Designing an antibody Fv against a DUF3572 family protein

The target is a DUF3572 family protein from Pseudomonadota, possibly a single domain of it.

Target sequence: MALLALSWLLGDGERAERLLSLTGMTVDDLRAGASSPRILAEFIRYLEGHEADLIAAADAIGASPAALVNARIQLERQT

Starting Fv, numbered sequentially along each chain: VH: EVKLLESGPGLVAPSESLSITCTISGFSLSKTDISWIRQPPGKGLEWLGVIKKNGKTYFNSLFKSRLSITRDNSKSQVFLEMDSLQTDDTAMYYCAKISFNKLLDYWGQGTSVTVSS VL: EIVMTQSPKFMSTSIGDRVNITCKATQNVLFQVTWYQQKPGQSPQALIFLAFFRVTGVPARFTGSGSGTDFTLTINNVKSEDLADYFCLQNKKDVYTFGSGTKLEIK

In silico complex, binder last:
């Protein structure tokens, strides 16, 4: 679920550039995110701070915003 | 099951127009962008254009003056029109679905178009 | 317009080998590159998206790397079913561009 939401955000060039600009993350940081519970959780926290994007990401992947928030909570337990 | 199927004329005379229909099933066309691609025999893939879910179109600049892409969501169909065909427009023509993460995830089987006098 | 220069055009390899296929973009496309495989007589199928994510069901021996302008598809431990044409595609904005393609032959 978290990885699908990341792929939605990164799939659009403008959204990807905005994420990098606002978070200061590098492309290498995003590449590492696919295997890091901590980075995936931070990515979902970014979406939680941008409610329109959280709703759009959830809709695009066939999930609810609540399900994404729950995924973030589970990822944070792993760290 | 997600499916796309191209239907076209097969044979077209030089200087005539091409019309190809892409019929889709297994997903909502109204929420989906559709791209057209062609492949001349023994050659690579050429991206032709896209129709977005909001109806906007974007085209490869090499073909822009000759192409039109339209959609009919009620029929689950997308249409490619190309004018002034020449023999080098002979190719396999594909429609493909664009996923939410911007890949061409499902392709039709293609329809062969031969431009010959 | 963003041009994708793909190399090599042809490659003949042996089962078990490692193959690298490269694409170079004329402009920074971040990581907005997708790799496609086309087996003889078939429609293309996606292998790698966002430069390095494997599509579900794609074997782990396929990996993607690169960012900005330089991108590589790597096939480790080549198998006979890998006989195909391979294409990169940039999809940074609304106009997409394919690389010219690489024909992979198995000796």
């Amino acid at each position: 679920m978290a990885l699908l939401a990341l792929s939605w955000l990164l799939g659009d060039g403008e959204r990807a550039e905005r994420l990098l600009s606002l978070t200061g993350m590098t492309v290498d940081d995003l590449r590492a995110g696919a295997s890091s519970p901590r980075i995936l959780a931070e990515f979902i926290r970014y979406l939680e701070g941008h409610e329109a994007d959280l709703i759009a990401a959830a809709d695009a992947i066939g999930a609810s915003p609540a399900a994404l928030v729950n995924a973030r909570i589970q990822l944070e337990r792993q760290t | 099951e997600v499916k796309l199927l191209e239907s076209g004329p097969g044979l077209v005379a030089p200087s005539e127009s091409l019309s190809i229909t892409c019929t889709i099933s297994g997903f909502s066309l109204s929420k989906t962008d559709i791209s057209w691609i062609r492949q001349p025999p023994g050659k690579g893939l050429e991206w032709l254009g896209v129709i977005k879910k909001n109806g906007k179109t974007y085209f490869n600049s090499l073909f822009k003056s000759r192409l039109s892409i339209t959609r009919d969501n009620s029929k689950s169909q997308v249409f490619l029109e190309m004018d002034s065909l020449q023999t080098d427009d002979t190719a396999m023509y594909y429609c493909a679905k664009i996923s939410f993460n911007k890949l061409l995830d499902y392709w039709g089987q293609g329809t062969s178009v031969t431009v010959s006098s | 317009e963003i041009v994708m220069t793909q190399s090599p055009k042809f490659m003949s390899t042996s089962i078990g080998d490692r193959v690298n296929i490269t694409c170079k973009a004329t402009q920074n496309v971040l990581f907005q590159v997708t790799w496609y495989q086309q087996k003889p007589g078939q429609s293309p199928q996606a292998l790698i998206f966002l430069a390095f994510f494997r599509v579900t069901g794609v074997p782990a021996r396929f990996t993607g790397s690169g960012s900005g302008t330089d991108f590589t598809l790597t096939i480790n431990n080549v198998k006979s079913e890998d006989l195909a044409d391979y294409f990169c595609l940039q999809n940074k904005k609304d106009v997409y561009t394919f690389g010219s393609g690489t024909k992979l032959e198995i000796k």

All structures and outcomes here come from computational prediction, and none has been confirmed by experiment.

What happens when light-chain L30T and Q32I are made together in CDR-L1?

Result: The mutant scores below the parent sequence and is dropped. In the parent, light-chain L30 touches target E17, while Q32 hydrogen-bonds to the backbone of target L10 and rests against G13. The mutant cannot be placed reliably. Isoleucine's side chain cannot form that bond, a plausible cost, but either mutation could be responsible.

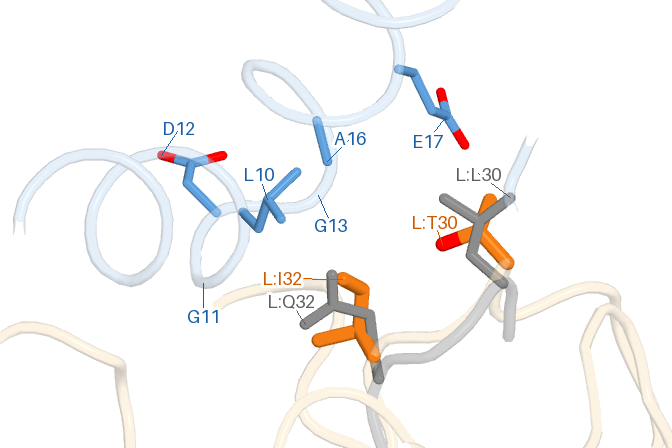
Light-chain L30T and Q32I near target L10, G13 and E17, with old side chains gray, new ones orange and target residues blue. Throughout, dashed lines are the polar contacts of just the one model drawn; the text follows the consensus of the predictions, so the two can differ.

How do light-chain F31V and L50V fare as a pair?

Result: This mutant ranks better and becomes the parent sequence. Light-chain F31 reaches target L10, A16, V27 and L30, whereas valine meets only V27. Position 50 still touches target L10. Elsewhere, light-chain F53 gains target L6 and S7, and framework S67 gains V27, although light-chain K92 loses its salt bridge to target E17. Smaller side chains may let neighboring residues settle closer.

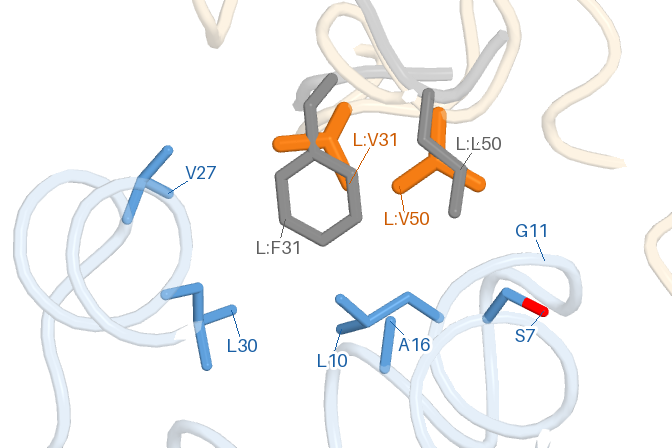
Light-chain F31V and L50V beside target L10, A16, V27 and L30.

What does heavy-chain N101Q do in CDR-H3?

Result: It outperforms the parent in silico and is carried forward. Both amides lie against target S7 and hydrogen-bond to it, so the contacts do not explain the gain. Glutamine's extra methylene may allow a more comfortable geometry.

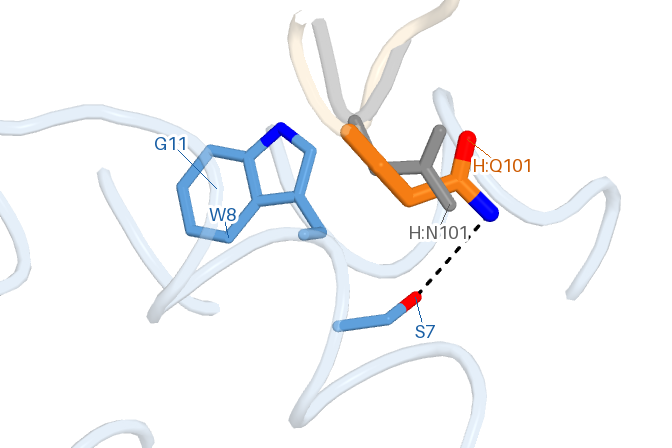
Heavy-chain N101Q beside target S7, W8 and G11.

What is the effect of light-chain K92L in CDR-L3?

Result: The mutant ranks worse, so lysine stays. Either side chain only grazes target G13, leaving no clear cause among the contacts. Losing a positive charge near target E17 may matter even without a steady salt bridge.

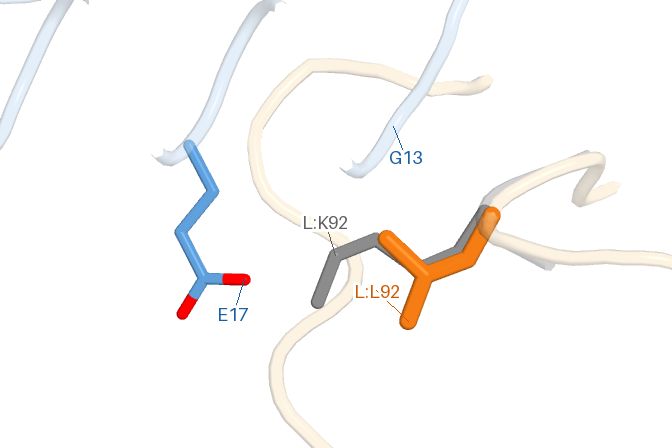
Light-chain K92L near target G13 and E17.

What if light-chain V50L puts leucine back in CDR-L2?

Result: The score falls far below the parent's, and valine remains. Leucine touches target S7 as well as L10, and the salt bridge from light-chain K92 to target E17 returns. However, heavy-chain K102 loses target D12, light-chain F49 loses target S7, and light-chain F53 loses target L6. The larger residue probably holds its neighbors away, which suggests that L50V contributed to the earlier paired gain.

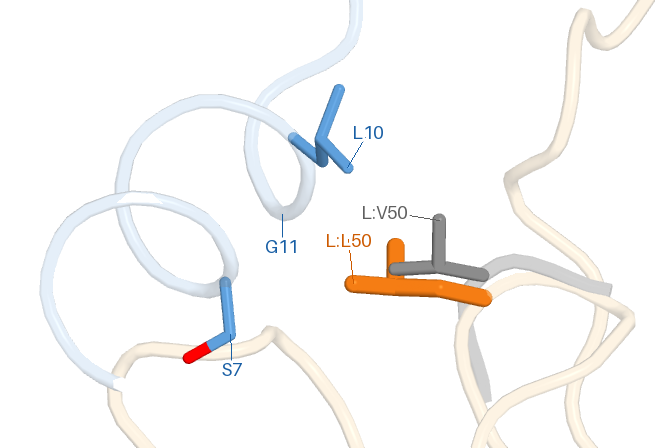
Light-chain V50L beside target S7, L10 and G11.

How does heavy-chain L103F in CDR-H3 compare?

Result: It scores above the parent sequence and replaces it. Neither residue keeps a steady contact with the target. Light-chain K92 now rests against target G13, while heavy-chain K102 loses target D12. The benefit is presumably indirect, perhaps through the shape of the loop.

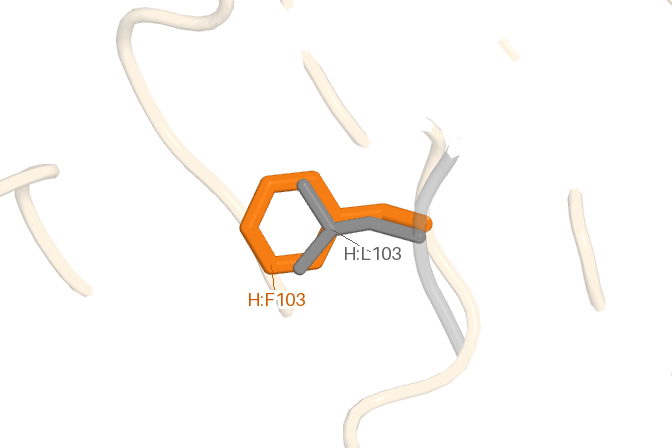
Heavy-chain L103F, with no target residue close enough to be drawn.

What follows from combining light-chain Q32H with the framework mutation F49S?

Result: The mutant underperforms by a wide margin in silico and is discarded. In the parent, light-chain Q32 hydrogen-bonds to the backbone of target L10 and G11 and touches G13, while F49 leans on target S7. No dependable complex emerges for the mutant. Histidine may miss the backbone bonds, and serine removes an aromatic surface, but their effects cannot be separated.

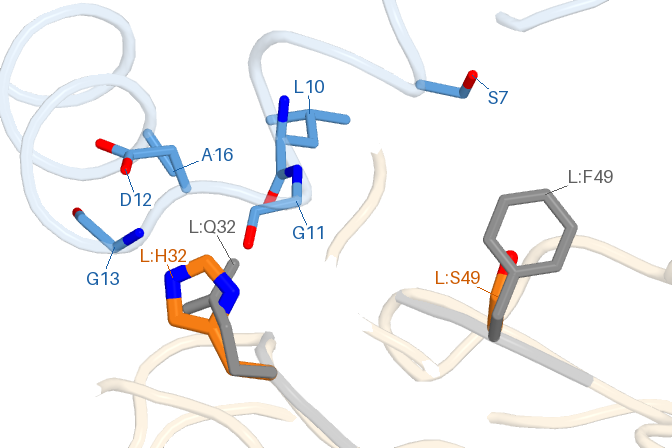
Light-chain Q32H and F49S laid onto the parent's pose, near target S7, L10, G11 and G13.

Where does heavy-chain Q101N, a return to asparagine, rank?

Result: It ranks worse, and glutamine is retained. Asparagine keeps the contact and hydrogen bond with target S7 and adds a bond to its backbone, but light-chain K92 loses target G13. The shorter amide may pull the loop into a less favorable position despite the extra bond.

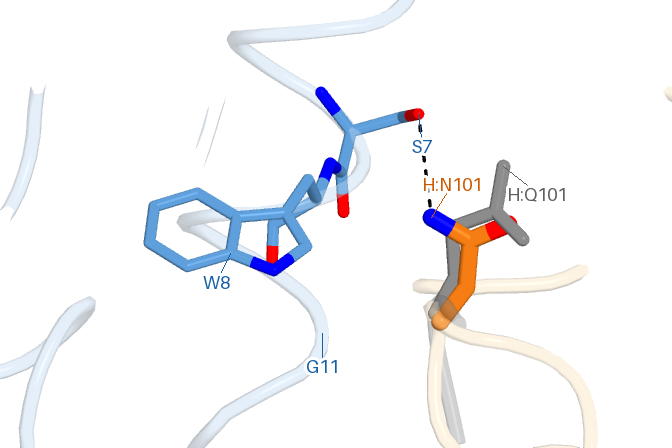
Heavy-chain Q101N beside target S7, W8 and G11.

And what about heavy-chain Q101L?

Result: Leucine scores far below glutamine and is not kept. The mutant has no trustworthy placement on the target. Leucine is similar in size but cannot hydrogen-bond to the hydroxyl of target S7, so this position appears to need a polar tip.

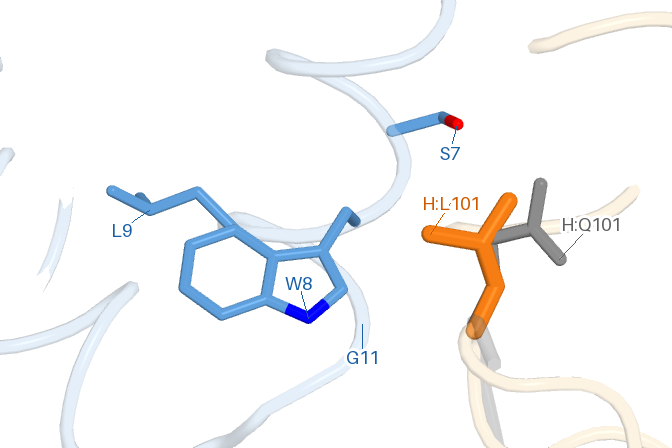
Heavy-chain Q101L laid onto the parent's pose, near target S7, W8 and G11.

What does an aromatic ring do in light-chain L30F?

Result: The parent outperforms this mutant in silico and stays. Leucine now sits against target A16, E17 and L20. Phenylalanine keeps these and adds target V27, but light-chain K92 loses target G13. The ring may gain its reach by nudging the neighboring loop aside.

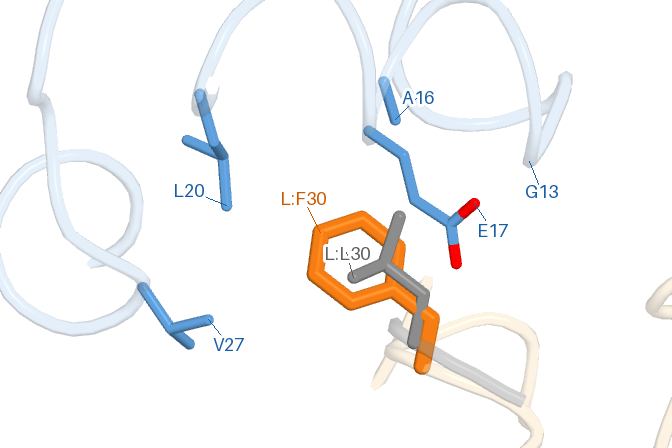
Light-chain L30F beside target A16, E17, L20 and V27.

How does light-chain F52L in CDR-L2 fare?

Result: It ranks worse and is set aside. Phenylalanine spans target V27, L30 and R31, while leucine reaches only R31. Uncovering the hydrophobic part of this patch is the likely cost.

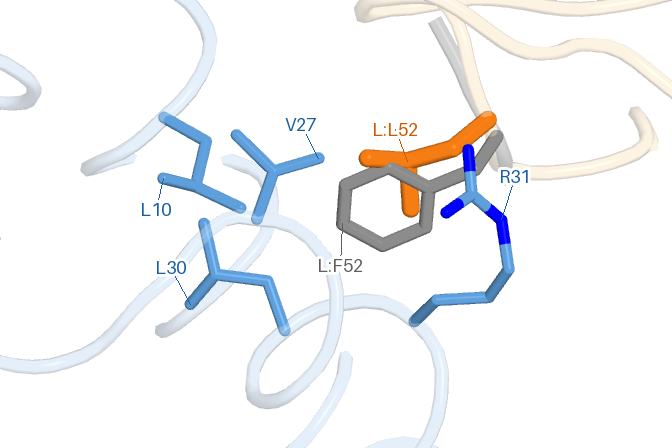
Light-chain F52L beside target V27, L30 and R31.

What happens with heavy-chain F100M and light-chain F52Y together?

Result: The pair scores below the parent, which is unchanged. Heavy-chain F100, in CDR-H3, contacts target L4, W8, A60 and I61, but methionine keeps only W8. Light-chain Y52 holds target L30 and R31 and gives up V27, and light-chain F53 loses target L6. Hydrophobic contact shrinks at both sites, so neither mutation can be singled out.

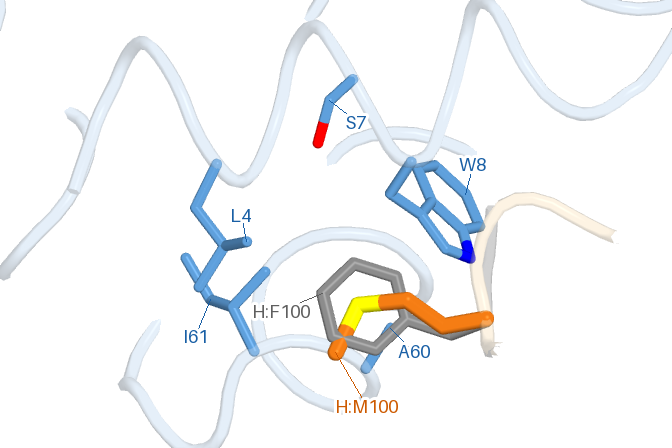
Heavy-chain F100M beside target L4, W8, A60 and I61.

What is the effect of light-chain L30W?

Result: Tryptophan ranks far worse, so leucine stays. It touches target E17 and L20 but loses A16, and light-chain K92 again loses target G13. Together with the phenylalanine mutant, this suggests that the site tolerates bulky rings poorly.

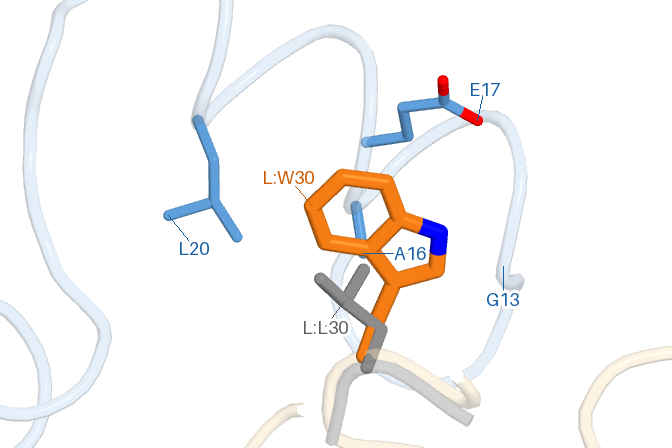
Light-chain L30W beside target A16, E17 and L20.

How do heavy-chain F100W and light-chain F52D do in combination?

Result: They score far below the parent and are both dropped, with no reliable arrangement predicted for the complex. Tryptophan may crowd the patch around target W8, and aspartate puts a charge beside hydrophobic target V27 and L30, even though R31 is nearby. Either could account for the result.

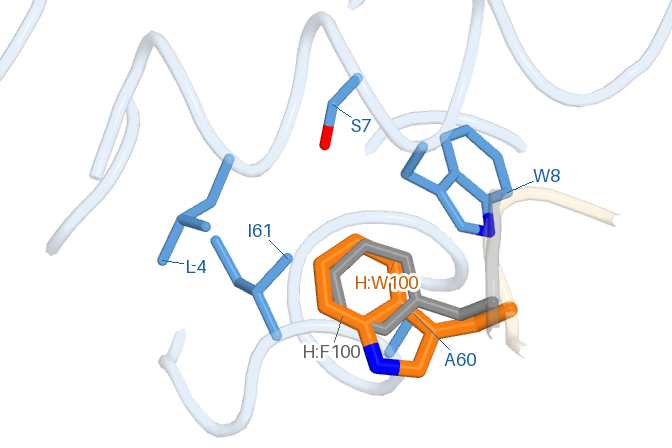
Heavy-chain F100W beside target L4, W8, A60 and I61.

What comes of pairing heavy-chain F100I with light-chain K92R?

Result: This mutant outperforms the parent in silico and takes its place. Isoleucine keeps target W8 and A60 while giving up L4 and I61. Arginine touches target G13 and forms a salt bridge with E17, as lysine does in this parent. Heavy-chain K102 regains target D12. A compact residue at 100 may let the loop sit closer, or arginine may pair better with glutamate, but neither mutation is tested alone.

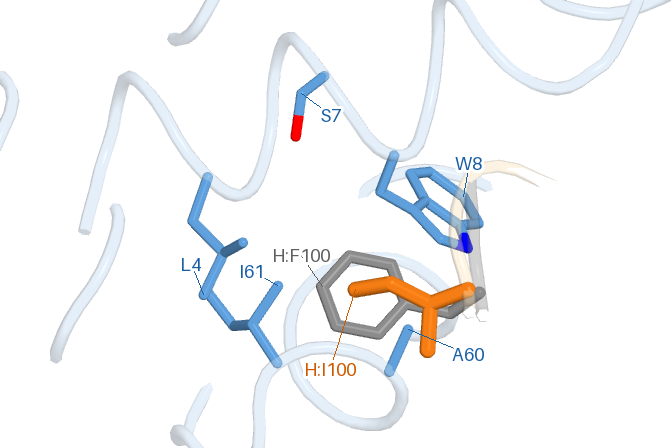
Heavy-chain F100I beside target L4, W8, A60 and I61.

How does heavy-chain I100Y compare?

Result: The mutant ranks worse, and isoleucine is kept. Tyrosine touches target W8 and A60 and adds I61, so lost contact is not the explanation. Its bulk or its hydroxyl may suit this hydrophobic patch poorly.

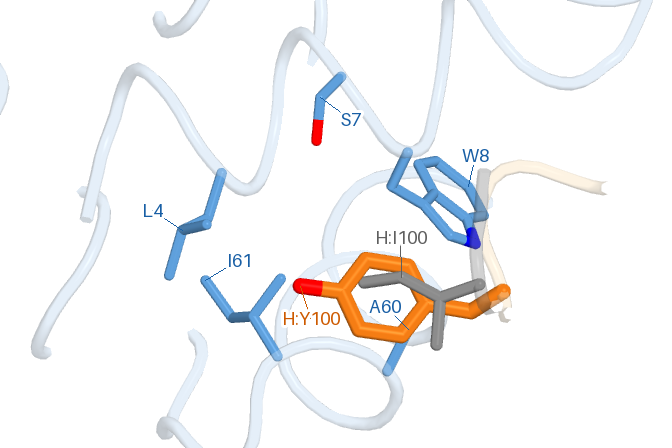
Heavy-chain I100Y beside target W8, A60 and I61.

What does light-chain F53L do in CDR-L2?

Result: It scores about level with the parent, which remains in place. Phenylalanine touches target L3, S7 and L10, and leucine only S7. Light-chain F49 gains target S7, which may compensate.

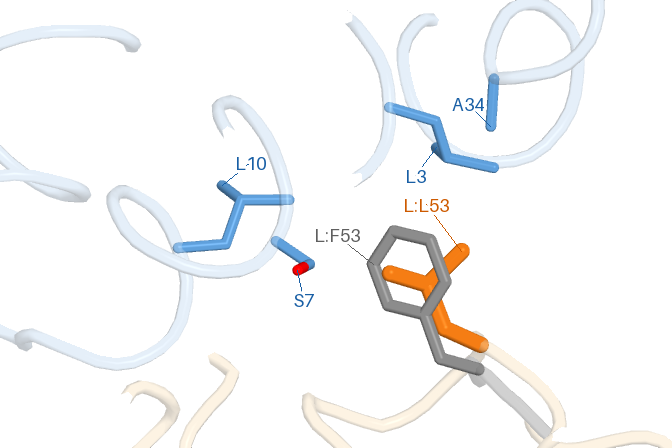
Light-chain F53L near target L3, S7 and L10.

The best design overall carries heavy-chain F100I, N101Q and L103F with light-chain F31V, L50V and K92R. It ranks far better than the starting Fv, and its interface is predicted with confidence.

Final sequence: VH: EVKLLESGPGLVAPSESLSITCTISGFSLSKTDISWIRQPPGKGLEWLGVIKKNGKTYFNSLFKSRLSITRDNSKSQVFLEMDSLQTDDTAMYYCAKISIQKFLDYWGQGTSVTVSS VL: EIVMTQSPKFMSTSIGDRVNITCKATQNVLVQVTWYQQKPGQSPQALIFVAFFRVTGVPARFTGSGSGTDFTLTINNVKSEDLADYFCLQNRKDVYTFGSGTKLEIK

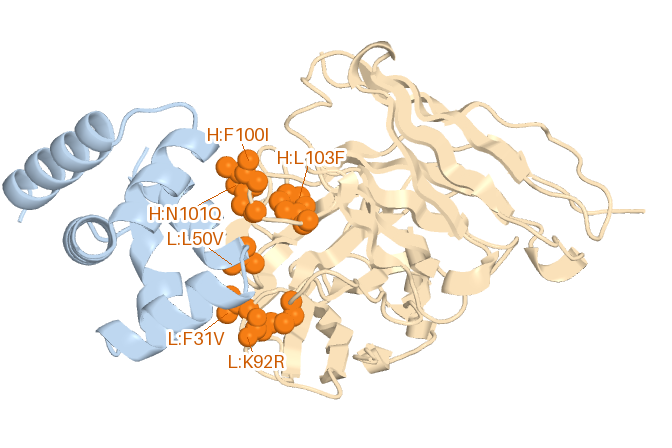
The final complex, with the target pale blue, the binder pale orange and side chains that differ from the start as orange spheres.

For this target, the predictions favor polar anchors set among well-sized hydrophobic residues. Heavy-chain 101 does best as glutamine, hydrogen-bonded to target S7. Light-chain Q32 bonds to the backbone of target L10 and looks worth keeping, although it is only replaced alongside other mutations. Positive charges meet the target's acidic residues, with light-chain R92 at E17 and heavy-chain K102 at D12.

On the light chain, the favored hydrophobic residues are leucine at 30 against target A16, E17 and L20, valine at 50 against target L10, and phenylalanine at 52 against target L30 and R31. Light-chain 53 accepts phenylalanine or leucine, and heavy-chain F103 seems to help indirectly. Light-chain V31 at target V27 and heavy-chain I100 at target W8 and A60 also fit, though each arrives with a partner mutation.

The predictions argue against aromatic rings at light-chain 30, leucine at light-chain 50, 52 or 92, tyrosine at heavy-chain 100, and leucine or asparagine at heavy-chain 101. Extra contacts at a single position are a poor guide here, especially when they come at a neighbor's expense.